# Designing an Antibody Fv Against a Molybdopterin Synthase Sulfur Carrier Subunit

The target is the molybdopterin synthase sulfur carrier subunit from Bacillales, and the binder is an antibody Fv. Every structure and outcome below is computed: the rankings reflect predicted interface quality, and no experiment stands behind them. Residues are numbered sequentially along each chain shown.

Target sequence: MIKVLFFAHLKDAVGNEKVSVEETGWTVAELKNKMATDYGLEELNTVMTAVNEEFADDETVLSDGDTVAFIPPVSGG

Starting design: VH: QVQLVQSGAEVAKPGTSVKLSCKASGYIDDDNKDQWVKQRPGQGLEWIGTIHSDIDFVGYAQKFQGKATLTADKSSKTVYMHLSSLASEDSAVYYCARHVTYGGFFEDYWGQGTSVTVSS VL: DIVMTQSHLSMSTSLGDPVSITCKASQDIRRQLAWYQQKPGQSPRRLIYSGFRRDIGVPDRFTGSGAGTDFTFTISSVQAEDLAVYYCQQHTRTSRTFGGGTKLEIK

Here is the predicted structure of the unmutated complex.
């Protein structure tokens, strides 16, 4: 099971600050595609992704127990 | 029909600097992640660094910290690599590459390479 | 940085035969490994990422396997156009490191 954390405006778009995903072995890119499809999120291709509190790019492979955070860029306005 | 077009060959004197560019044309949207790779004549590939311009993040190989600096101009879809304090070992071909996502999968794009020659 | 080792500098094979190229990581990188092809006089091309996933447009004769520290790249039936140097690359988080390369020669 993967825990997904949403920050800033993504929380409002999803309606929750976190969700659980049962699939493991996906890449971050695959997870982003699933979350975008399930919640209608178009900004996920430009967010910073952290896996277990460390930056991870889209080829990163996820394992059971990982926590993934999607962190939008800080807006100046 | 995505293309990565790199700037032209450079000849430079030791101790000077050069700035190389990599511009995407005809690609789909907002993928500003560029990997930079060095290849000396007759030798293998070395990863220099990767820039994620949309999140202002750059990662460098330890060997290239202080040597290479990656920056981006988002409006022109261009990434730059600055090489400082040039020495003979900096003579190489430098490639840029992007891995563009489509629905959880990737397409691989490479520039044609830029030759840098450091000579006195 | 994580050191990637390809123990064979070159390998020779015949058209239509399978061939496997190995790569060893200095530490556990899970499945965070890519395989690149560079044909003579050309830019590199990524074939495999995340251990076994093919980039779009890569033929299915190219496969990757392994996890942890030991990885294998396989061409199931070698074609003439497969003459190239093959590199592994670890891609953990923010770091990437190439192996030294293995040149595939076709008899």
């Amino acid at each position: 099971m993967i825990k997904v954390l949403f920050f800033a405006h993504l929380k409002d778009a999803v309606g929750n600050e976190k969700v659980s995903v049962e699939e493991t072995g996906w890449t971050v890119a695959e997870l982003k595609n699933k979350m975008a499809t399930d919640y209608g999120l178009e900004e996920l291709n430009t967010v910073m992704t952290a896996v277990n509190e460390e930056f991870a790019d889209d080829e990163t492979v996820l394992s059971d127990g990982d926590t993934v955070a999607f962190i939008p860029p800080v807006s100046g306005g | 029909q995505v293309q990565l077009v790199q700037s032209g060959a450079e000849v430079a004197k030791p101790g000077t600097s050069v700035k190389l560019s990599c511009k995407a044309s005809g690609y789909i949207d907002d993928d500003n992640k560029d990997q930079w790779v060095k290849q000396r004549p007759g030798q293998g590939l070395e990863w220099i660094g990767t820039i994620h311009s949309d999140i202002d993040f750059v990662g460098y190989a330890q060997k290239f910290q202080g040597k290479a600096t990656l920056t981006a101009d988002k409006s022109s879809k261009t990434v730059y690599m600055h090489l400082s304090s040039l020495a003979s070992e900096d003579s190489a071909v430098y490639y840029c590459a992007r891995h563009v996502t489509y629905g959880g999968f990737f397409e691989d794009y490479w520039g044609q390479g830029t030759s840098v020659t450091v000579s006195s | 940085d994580i050191v990637m080792t390809q123990s064979h500098l070159s390998m020779s094979t015949s058209l239509g035969d399978p061939v496997s190229i190995t790569c060893k990581a200095s530490q556990d990188i899970r499945r965070q490994l890519a395989w690149y092809q560079q044909k003579p006089g050309q830019s590199p091309r990524r074939l495999i990422y995340s251990g076994f996933r093919r980039d779009i447009g890569v033929p299915d004769r190219f496969t990757g396997s392994g996890a942890g520290t030991d990885f294998t790249f396989t061409i199931s039936s070698v074609q003439a156009e497969d003459l190239a140097v093959y590199y592994c690359q670890q891609h953990t988080r923010t770091s990437r490191t190439f192996g030294g390369g293995t040149k595939l020669e076709i008899k």

## Heavy-chain CDR-H3 beside the acidic loop

Trial 1 put valine in place of heavy-chain Phe106. In the starting design, this CDR-H3 phenylalanine packed against the target's Ala29, Asp58 and Glu59. The swap may render the binder more potent at binding the target than the starting design, so it became the incumbent. Val106 kept its contact with Asp58 and Glu59 but gave up Ala29, while heavy-chain Thr101 gained a hydrogen bond to Asp58. A smaller side chain probably suits this spot, where a large aromatic ring sat among acidic residues.

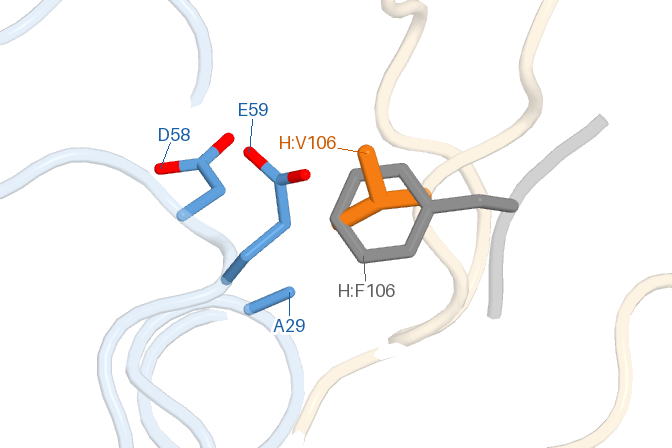
Valine in place of heavy-chain Phe106, near the target's Ala29, Asp58 and Glu59, with the old side chain in gray, the new one in orange and the target's residues in blue. These views use one predicted model apiece and draw its polar contacts as dashes; the text goes by what most predictions agree on, which may be fewer bonds.

## Both chains around Glu59

Trial 2 made four swaps: tryptophan in place of heavy-chain Phe57, tyrosine in place of heavy-chain His99, lysine in place of light-chain Tyr49 and glycine in place of light-chain Ser50. Phe57 had packed on the target's Phe55. The other three met Glu59: His99 through a hydrogen bond, Ser50 through a side-chain hydrogen bond to its backbone, and Tyr49 only lightly. By the model's reckoning, this variant is a far weaker binder than the incumbent, which stayed in place. The model could not settle on a binding pose, so there are no new contacts to read and no way to divide the blame.

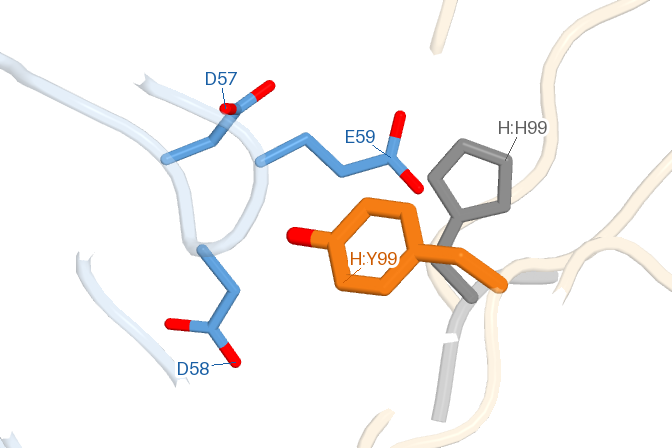
Tyrosine in place of heavy-chain His99, near the target's Asp57, Asp58 and Glu59.

Trial 3 combined glutamate in place of heavy-chain Asp31, alanine in place of heavy-chain Gly104, glutamate in place of light-chain Arg53 and valine in place of light-chain Arg96. Asp31 lay near the target's Asn45, and Gly104 made slight contact with Thr27, Ala29, Glu30 and Asn33. Arg53 formed a salt bridge with Glu30, packed on Thr27 and hydrogen-bonded to the backbone of Gly25. Arg96 formed salt bridges with Asp57 and Glu59. In terms of binding the target, the set presumably makes the binder far inferior to the incumbent, which was kept. Again no reliable pose emerged. Two positive charges facing acidic residues were lost, one of them reversed, which is a likely contributor but not an isolated cause.

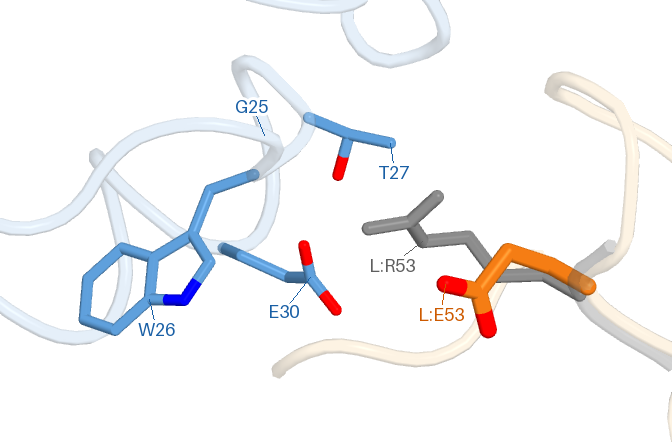
Glutamate in place of light-chain Arg53, near the target's Gly25, Trp26, Thr27 and Glu30.

Trial 4 tested light-chain position 50 alone, with threonine in place of Ser50 and its hydrogen bond to the backbone of Glu59. The swap may render the binder far less potent at binding the target than the incumbent, which remained. Thr50 packed against the target's Thr27, Glu59 and Val61, but the hydrogen bond was gone. Threonine still carries a hydroxyl, so its extra bulk is the likelier problem.

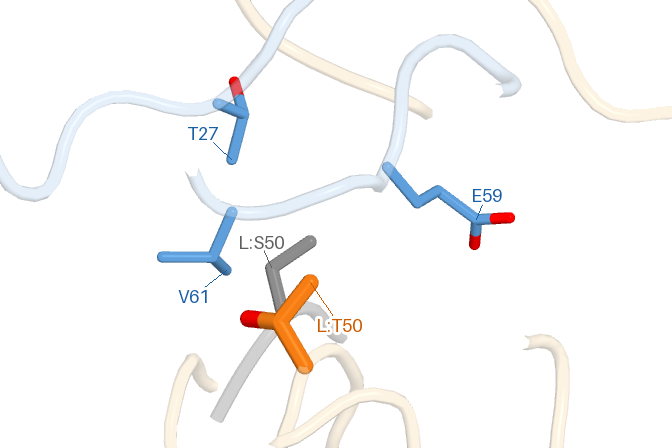
Threonine in place of light-chain Ser50, near the target's Thr27, Glu59 and Val61.

## Heavy-chain loops near the target's helices

Trial 5 put tyrosine in place of heavy-chain Gly104, the CDR-H3 residue lying lightly against Thr27, Ala29, Glu30 and Asn33. By the model's reckoning, the tyrosine variant is a weaker binder than the incumbent, which held its place. Tyr104 actually gained contacts, packing on Glu30 and Asn33 and hydrogen-bonding to Asn33. More contact did not mean a better prediction; perhaps there is little room for a side chain here.

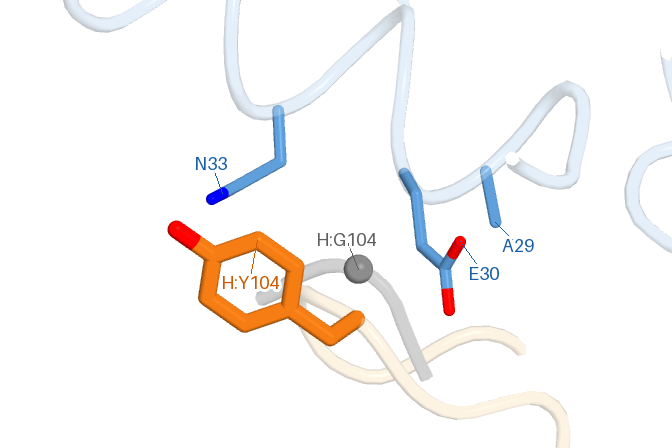
Tyrosine in place of heavy-chain Gly104, near the target's Ala29, Glu30 and Asn33.

Trial 6 moved to CDR-H1, with lysine in place of heavy-chain Asp29 and proline in place of heavy-chain Asp31. Both aspartates had made only marginal contact with the target's Asn45. In terms of binding the target, the pair presumably makes the binder superior to the incumbent, and it was carried forward. Neither new residue held a steady contact, so direct contacts don't explain the gain. Removing negative charge near a largely acidic target surface may have helped, though the two swaps were not separated.

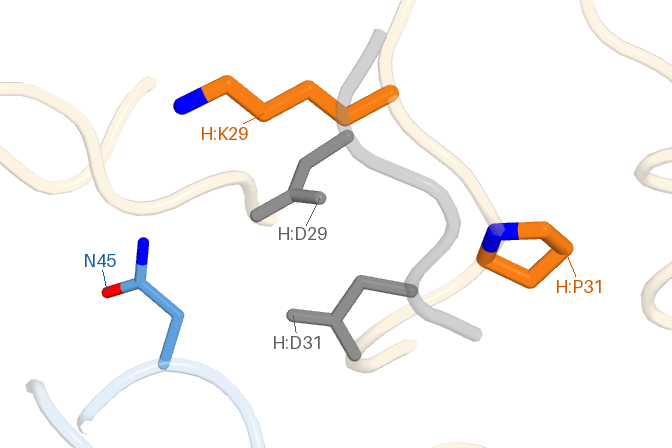
Proline in place of heavy-chain Asp31 and lysine in place of heavy-chain Asp29, near the target's Asn45.

Trial 7 brought proline in place of heavy-chain Thr101, alanine in place of heavy-chain Gly103, tyrosine in place of light-chain Thr94 and tyrosine in place of light-chain Arg96. Thr101 packed on Ala29 and Asp58 and hydrogen-bonded to Asp58; Gly103 grazed Asn33, Thr94 grazed Phe55, and Arg96 held its salt bridges to Asp57 and Glu59. Together the swaps may render the binder less potent at binding the target than the incumbent, which stayed. Pro101 packed on Asn45 and Asp58 without the hydrogen bond, and Ala103 still only grazed Asn33. Tyr94 packed on Phe55, Ala56 and Asp57, while Tyr96 kept just a hydrogen bond to Asp57. Lost polar and charged contacts may have outweighed the added packing.

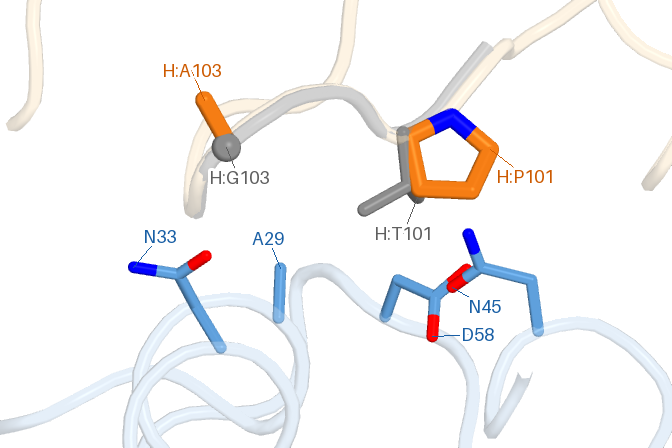
Proline in place of heavy-chain Thr101 and alanine in place of heavy-chain Gly103, near the target's Ala29, Asn33, Asn45 and Asp58.

## Charged partners and the CDR-H2 surface

Trial 8 placed asparagine in place of heavy-chain Lys33, aspartate in place of light-chain Ser50, aspartate in place of light-chain Arg53 and tryptophan in place of light-chain Arg96. Lys33 formed salt bridges with the target's Asp57 and Glu59; Ser50, Arg53 and Arg96 held the contacts already described. By the model's reckoning, this variant is a far weaker binder than the incumbent, which was retained. No trustworthy pose came back. The set stripped three positive charges from an interface facing acids and added two negative ones, a plausible reason for the collapse as a whole.

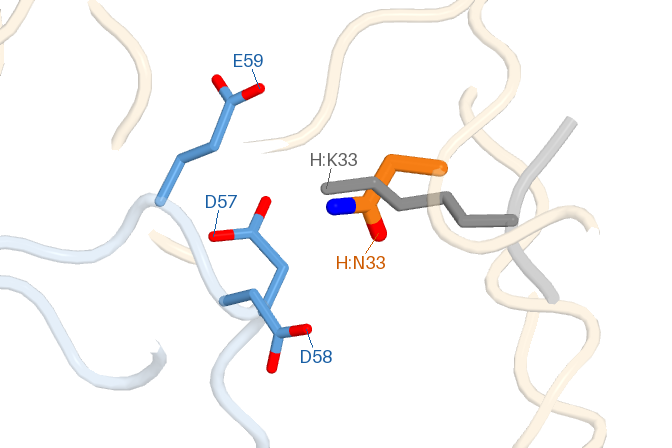
Asparagine in place of heavy-chain Lys33, near the target's Asp57, Asp58 and Glu59.

Trial 9 put phenylalanine in place of heavy-chain Ile55, a CDR-H2 residue packed on Met48 and Phe55. In terms of binding the target, the swap presumably makes the binder about on par with the incumbent, which was not replaced. Phe55 of the heavy chain kept both contacts and also reached the target's Thr46 and Val47. Either hydrophobic side chain seems to suit this surface.

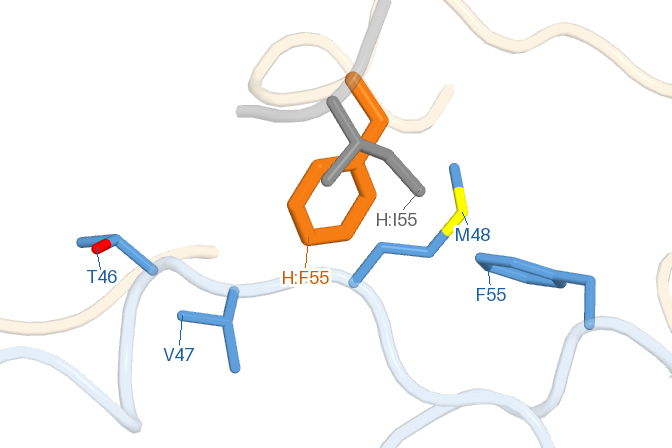
Phenylalanine in place of heavy-chain Ile55, near the target's Thr46, Val47, Met48 and Phe55.

Trial 10 paired alanine in place of heavy-chain Phe57, which packed on the target's Phe55, with alanine in place of light-chain Ser50, which hydrogen-bonded to the backbone of Glu59. The pair may render the binder less potent at binding the target than the incumbent, which stood. Ala57 had no steady contact and Ala50 only faint ones, although light-chain Arg31 and Tyr49 gained packing on Val61 and Glu59. Losing a large hydrophobic group and a hydroxyl together is a likely reason.

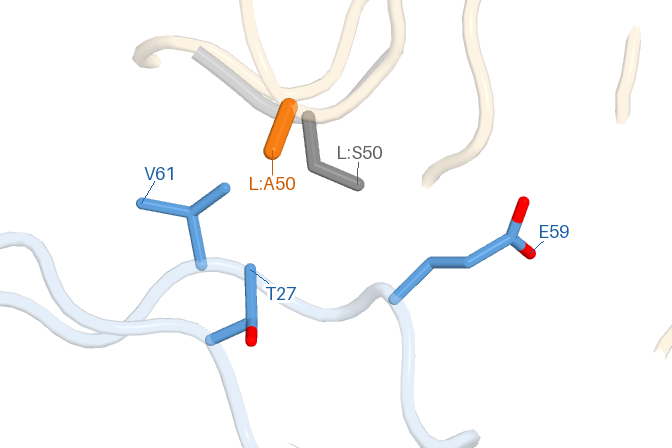
Alanine in place of light-chain Ser50, near the target's Thr27, Glu59 and Val61.

## Back to CDR-H3, and the edge of CDR-H2

Trial 11 returned to heavy-chain Gly104, still in light contact with Thr27, Ala29, Glu30 and Asn33, and put threonine in its place. By the model's reckoning, the threonine variant is a far weaker binder than the incumbent, which was kept. Thr104 packed on Glu30 and Asn33, while heavy-chain Thr101 lost its packing on Ala29. As with tyrosine, a side chain here added contact without benefit, consistent with a tight fit.

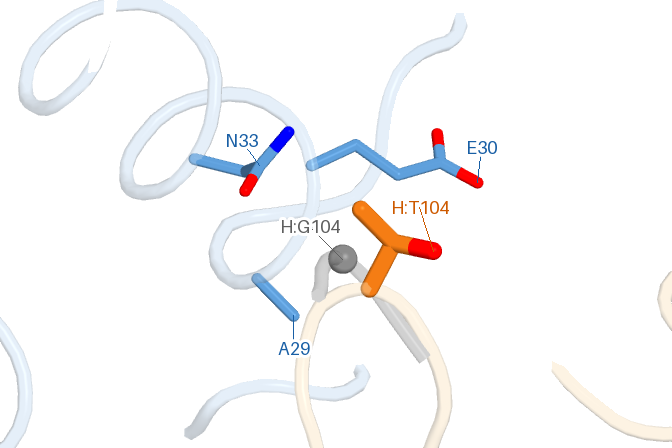
Threonine in place of heavy-chain Gly104, near the target's Ala29, Glu30 and Asn33.

Trial 12 put threonine in place of heavy-chain Val58, a CDR-H2 residue with no steady target contact. In terms of binding the target, the swap presumably leaves the binder roughly on par with the incumbent, which stayed. Thr58 made no steady contact either, so the small effect is unsurprising.

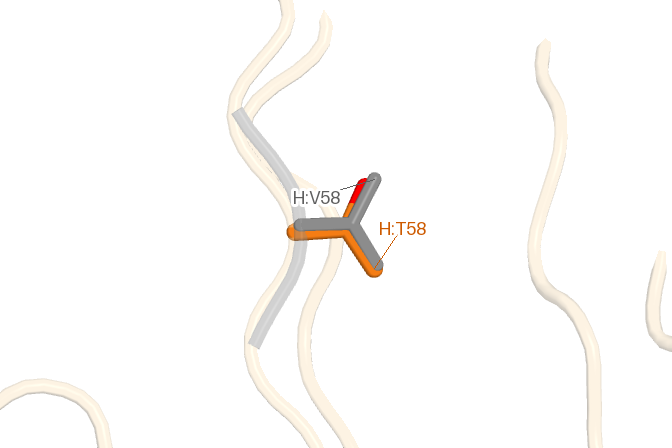
Threonine in place of heavy-chain Val58, with no target residue close enough to be drawn.

## Across both chains

Trial 13 combined aspartate in place of heavy-chain Lys29, tyrosine in place of heavy-chain Asn32, valine in place of heavy-chain Phe57 and phenylalanine in place of light-chain Tyr49. Lys29 and Asn32 had no steady contact, Phe57 packed on the target's Phe55, and Tyr49 grazed Glu59. The set may render the binder about equally potent at binding the target as the incumbent, which remained. Val57 still packed on Phe55, and Phe49 still grazed Glu59; positions 29 and 32 stayed out of steady contact. Preserved hydrophobic packing may account for part of this.

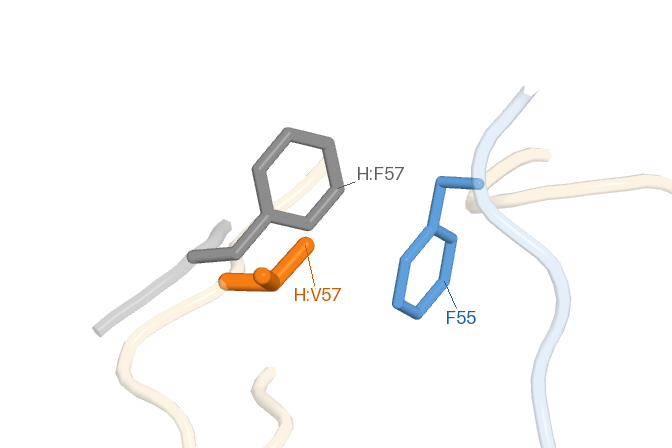
Valine in place of heavy-chain Phe57, near the target's Phe55.

Trial 14 put serine in place of light-chain Arg30 and serine in place of light-chain Arg96. Arg30 had a hydrogen bond to Ser63 and a salt bridge with Asp66; Arg96 had its salt bridges with Asp57 and Glu59. By the model's reckoning, the double-serine variant is about as good a binder as the incumbent, which was not displaced. Ser30 only grazed Val61 and Ser96 had no steady contact. The contacts don't explain why losing these charge pairs cost so little.

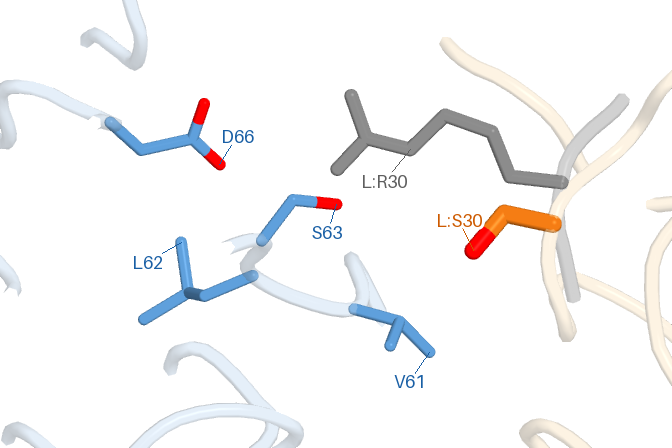
Serine in place of light-chain Arg30, near the target's Val61, Leu62, Ser63 and Asp66.

Trial 15 joined serine in place of heavy-chain Asp30, phenylalanine in place of heavy-chain Ile55, serine in place of heavy-chain His99 and asparagine in place of light-chain Gln32. Asp30 had no steady contact, Ile55 packed on Met48 and Phe55, and His99 hydrogen-bonded to Glu59. Gln32 packed on Thr60 and Val61 and hydrogen-bonded to the backbone of Val61. In terms of binding the target, the set presumably makes the binder superior to the incumbent, and it was carried forward. The new phenylalanine again spread over Thr46, Val47, Met48 and Phe55, and Asn32 kept its backbone hydrogen bond. Ser30 and Ser99 made only faint contact. Since phenylalanine alone had changed little, the gain probably needed at least one of the other swaps, but which one is unknown.

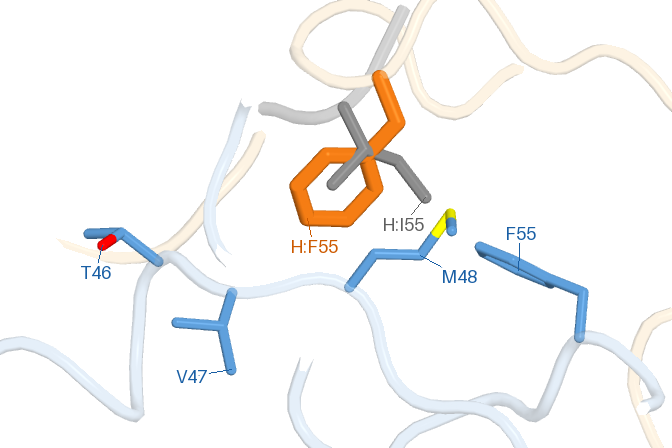
Phenylalanine in place of heavy-chain Ile55, near the target's Thr46, Val47, Met48 and Phe55.

## The finished design

The trial 15 variant is the overall best, predicted to bind far better than the starting design.

Final design: VH: QVQLVQSGAEVAKPGTSVKLSCKASGYIKSPNKDQWVKQRPGQGLEWIGTIHSDFDFVGYAQKFQGKATLTADKSSKTVYMHLSSLASEDSAVYYCARSVTYGGFVEDYWGQGTSVTVSS VL: DIVMTQSHLSMSTSLGDPVSITCKASQDIRRNLAWYQQKPGQSPRRLIYSGFRRDIGVPDRFTGSGAGTDFTFTISSVQAEDLAVYYCQQHTRTSRTFGGGTKLEIK

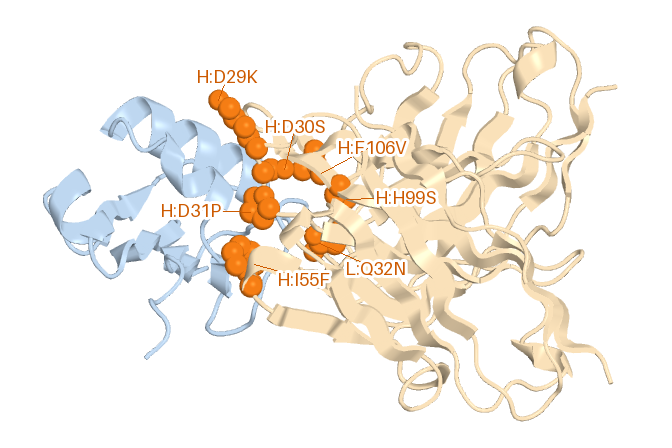
The whole final complex, with the target in pale blue, the binder in pale orange and the side chains that differ from the start shown as orange spheres.

## What this target wants from a binder

The predictions favor positive charge facing the target's acids. Heavy-chain Lys33 and light-chain Arg53 pair with Asp57, Glu59 and Glu30, and every set that removed either one fell far behind, though neither was tested alone. Light-chain Arg30 and Arg96 look more negotiable, since serine at both was tolerated.

Heavy-chain CDR-H2 should offer hydrophobic side chains to Met48 and Phe55. Isoleucine and phenylalanine both serve at position 55. At position 57, phenylalanine works and valine was tolerated within a set, while alanine appeared in a weaker pair.

Small residues matter where space seems limited. Light-chain Ser50 is best left alone: threonine by itself was strongly disfavored, and every set that changed this serine lost ground. Heavy-chain Gly104 should also stay, as both tyrosine and threonine alone did worse. At heavy-chain position 106, valine is favored over phenylalanine.

Finally, the predictions lean away from extra acidic residues in heavy-chain CDR-H1, but only tentatively: lysine and proline helped as a pair, yet returning aspartate to position 29 within a larger set made little difference.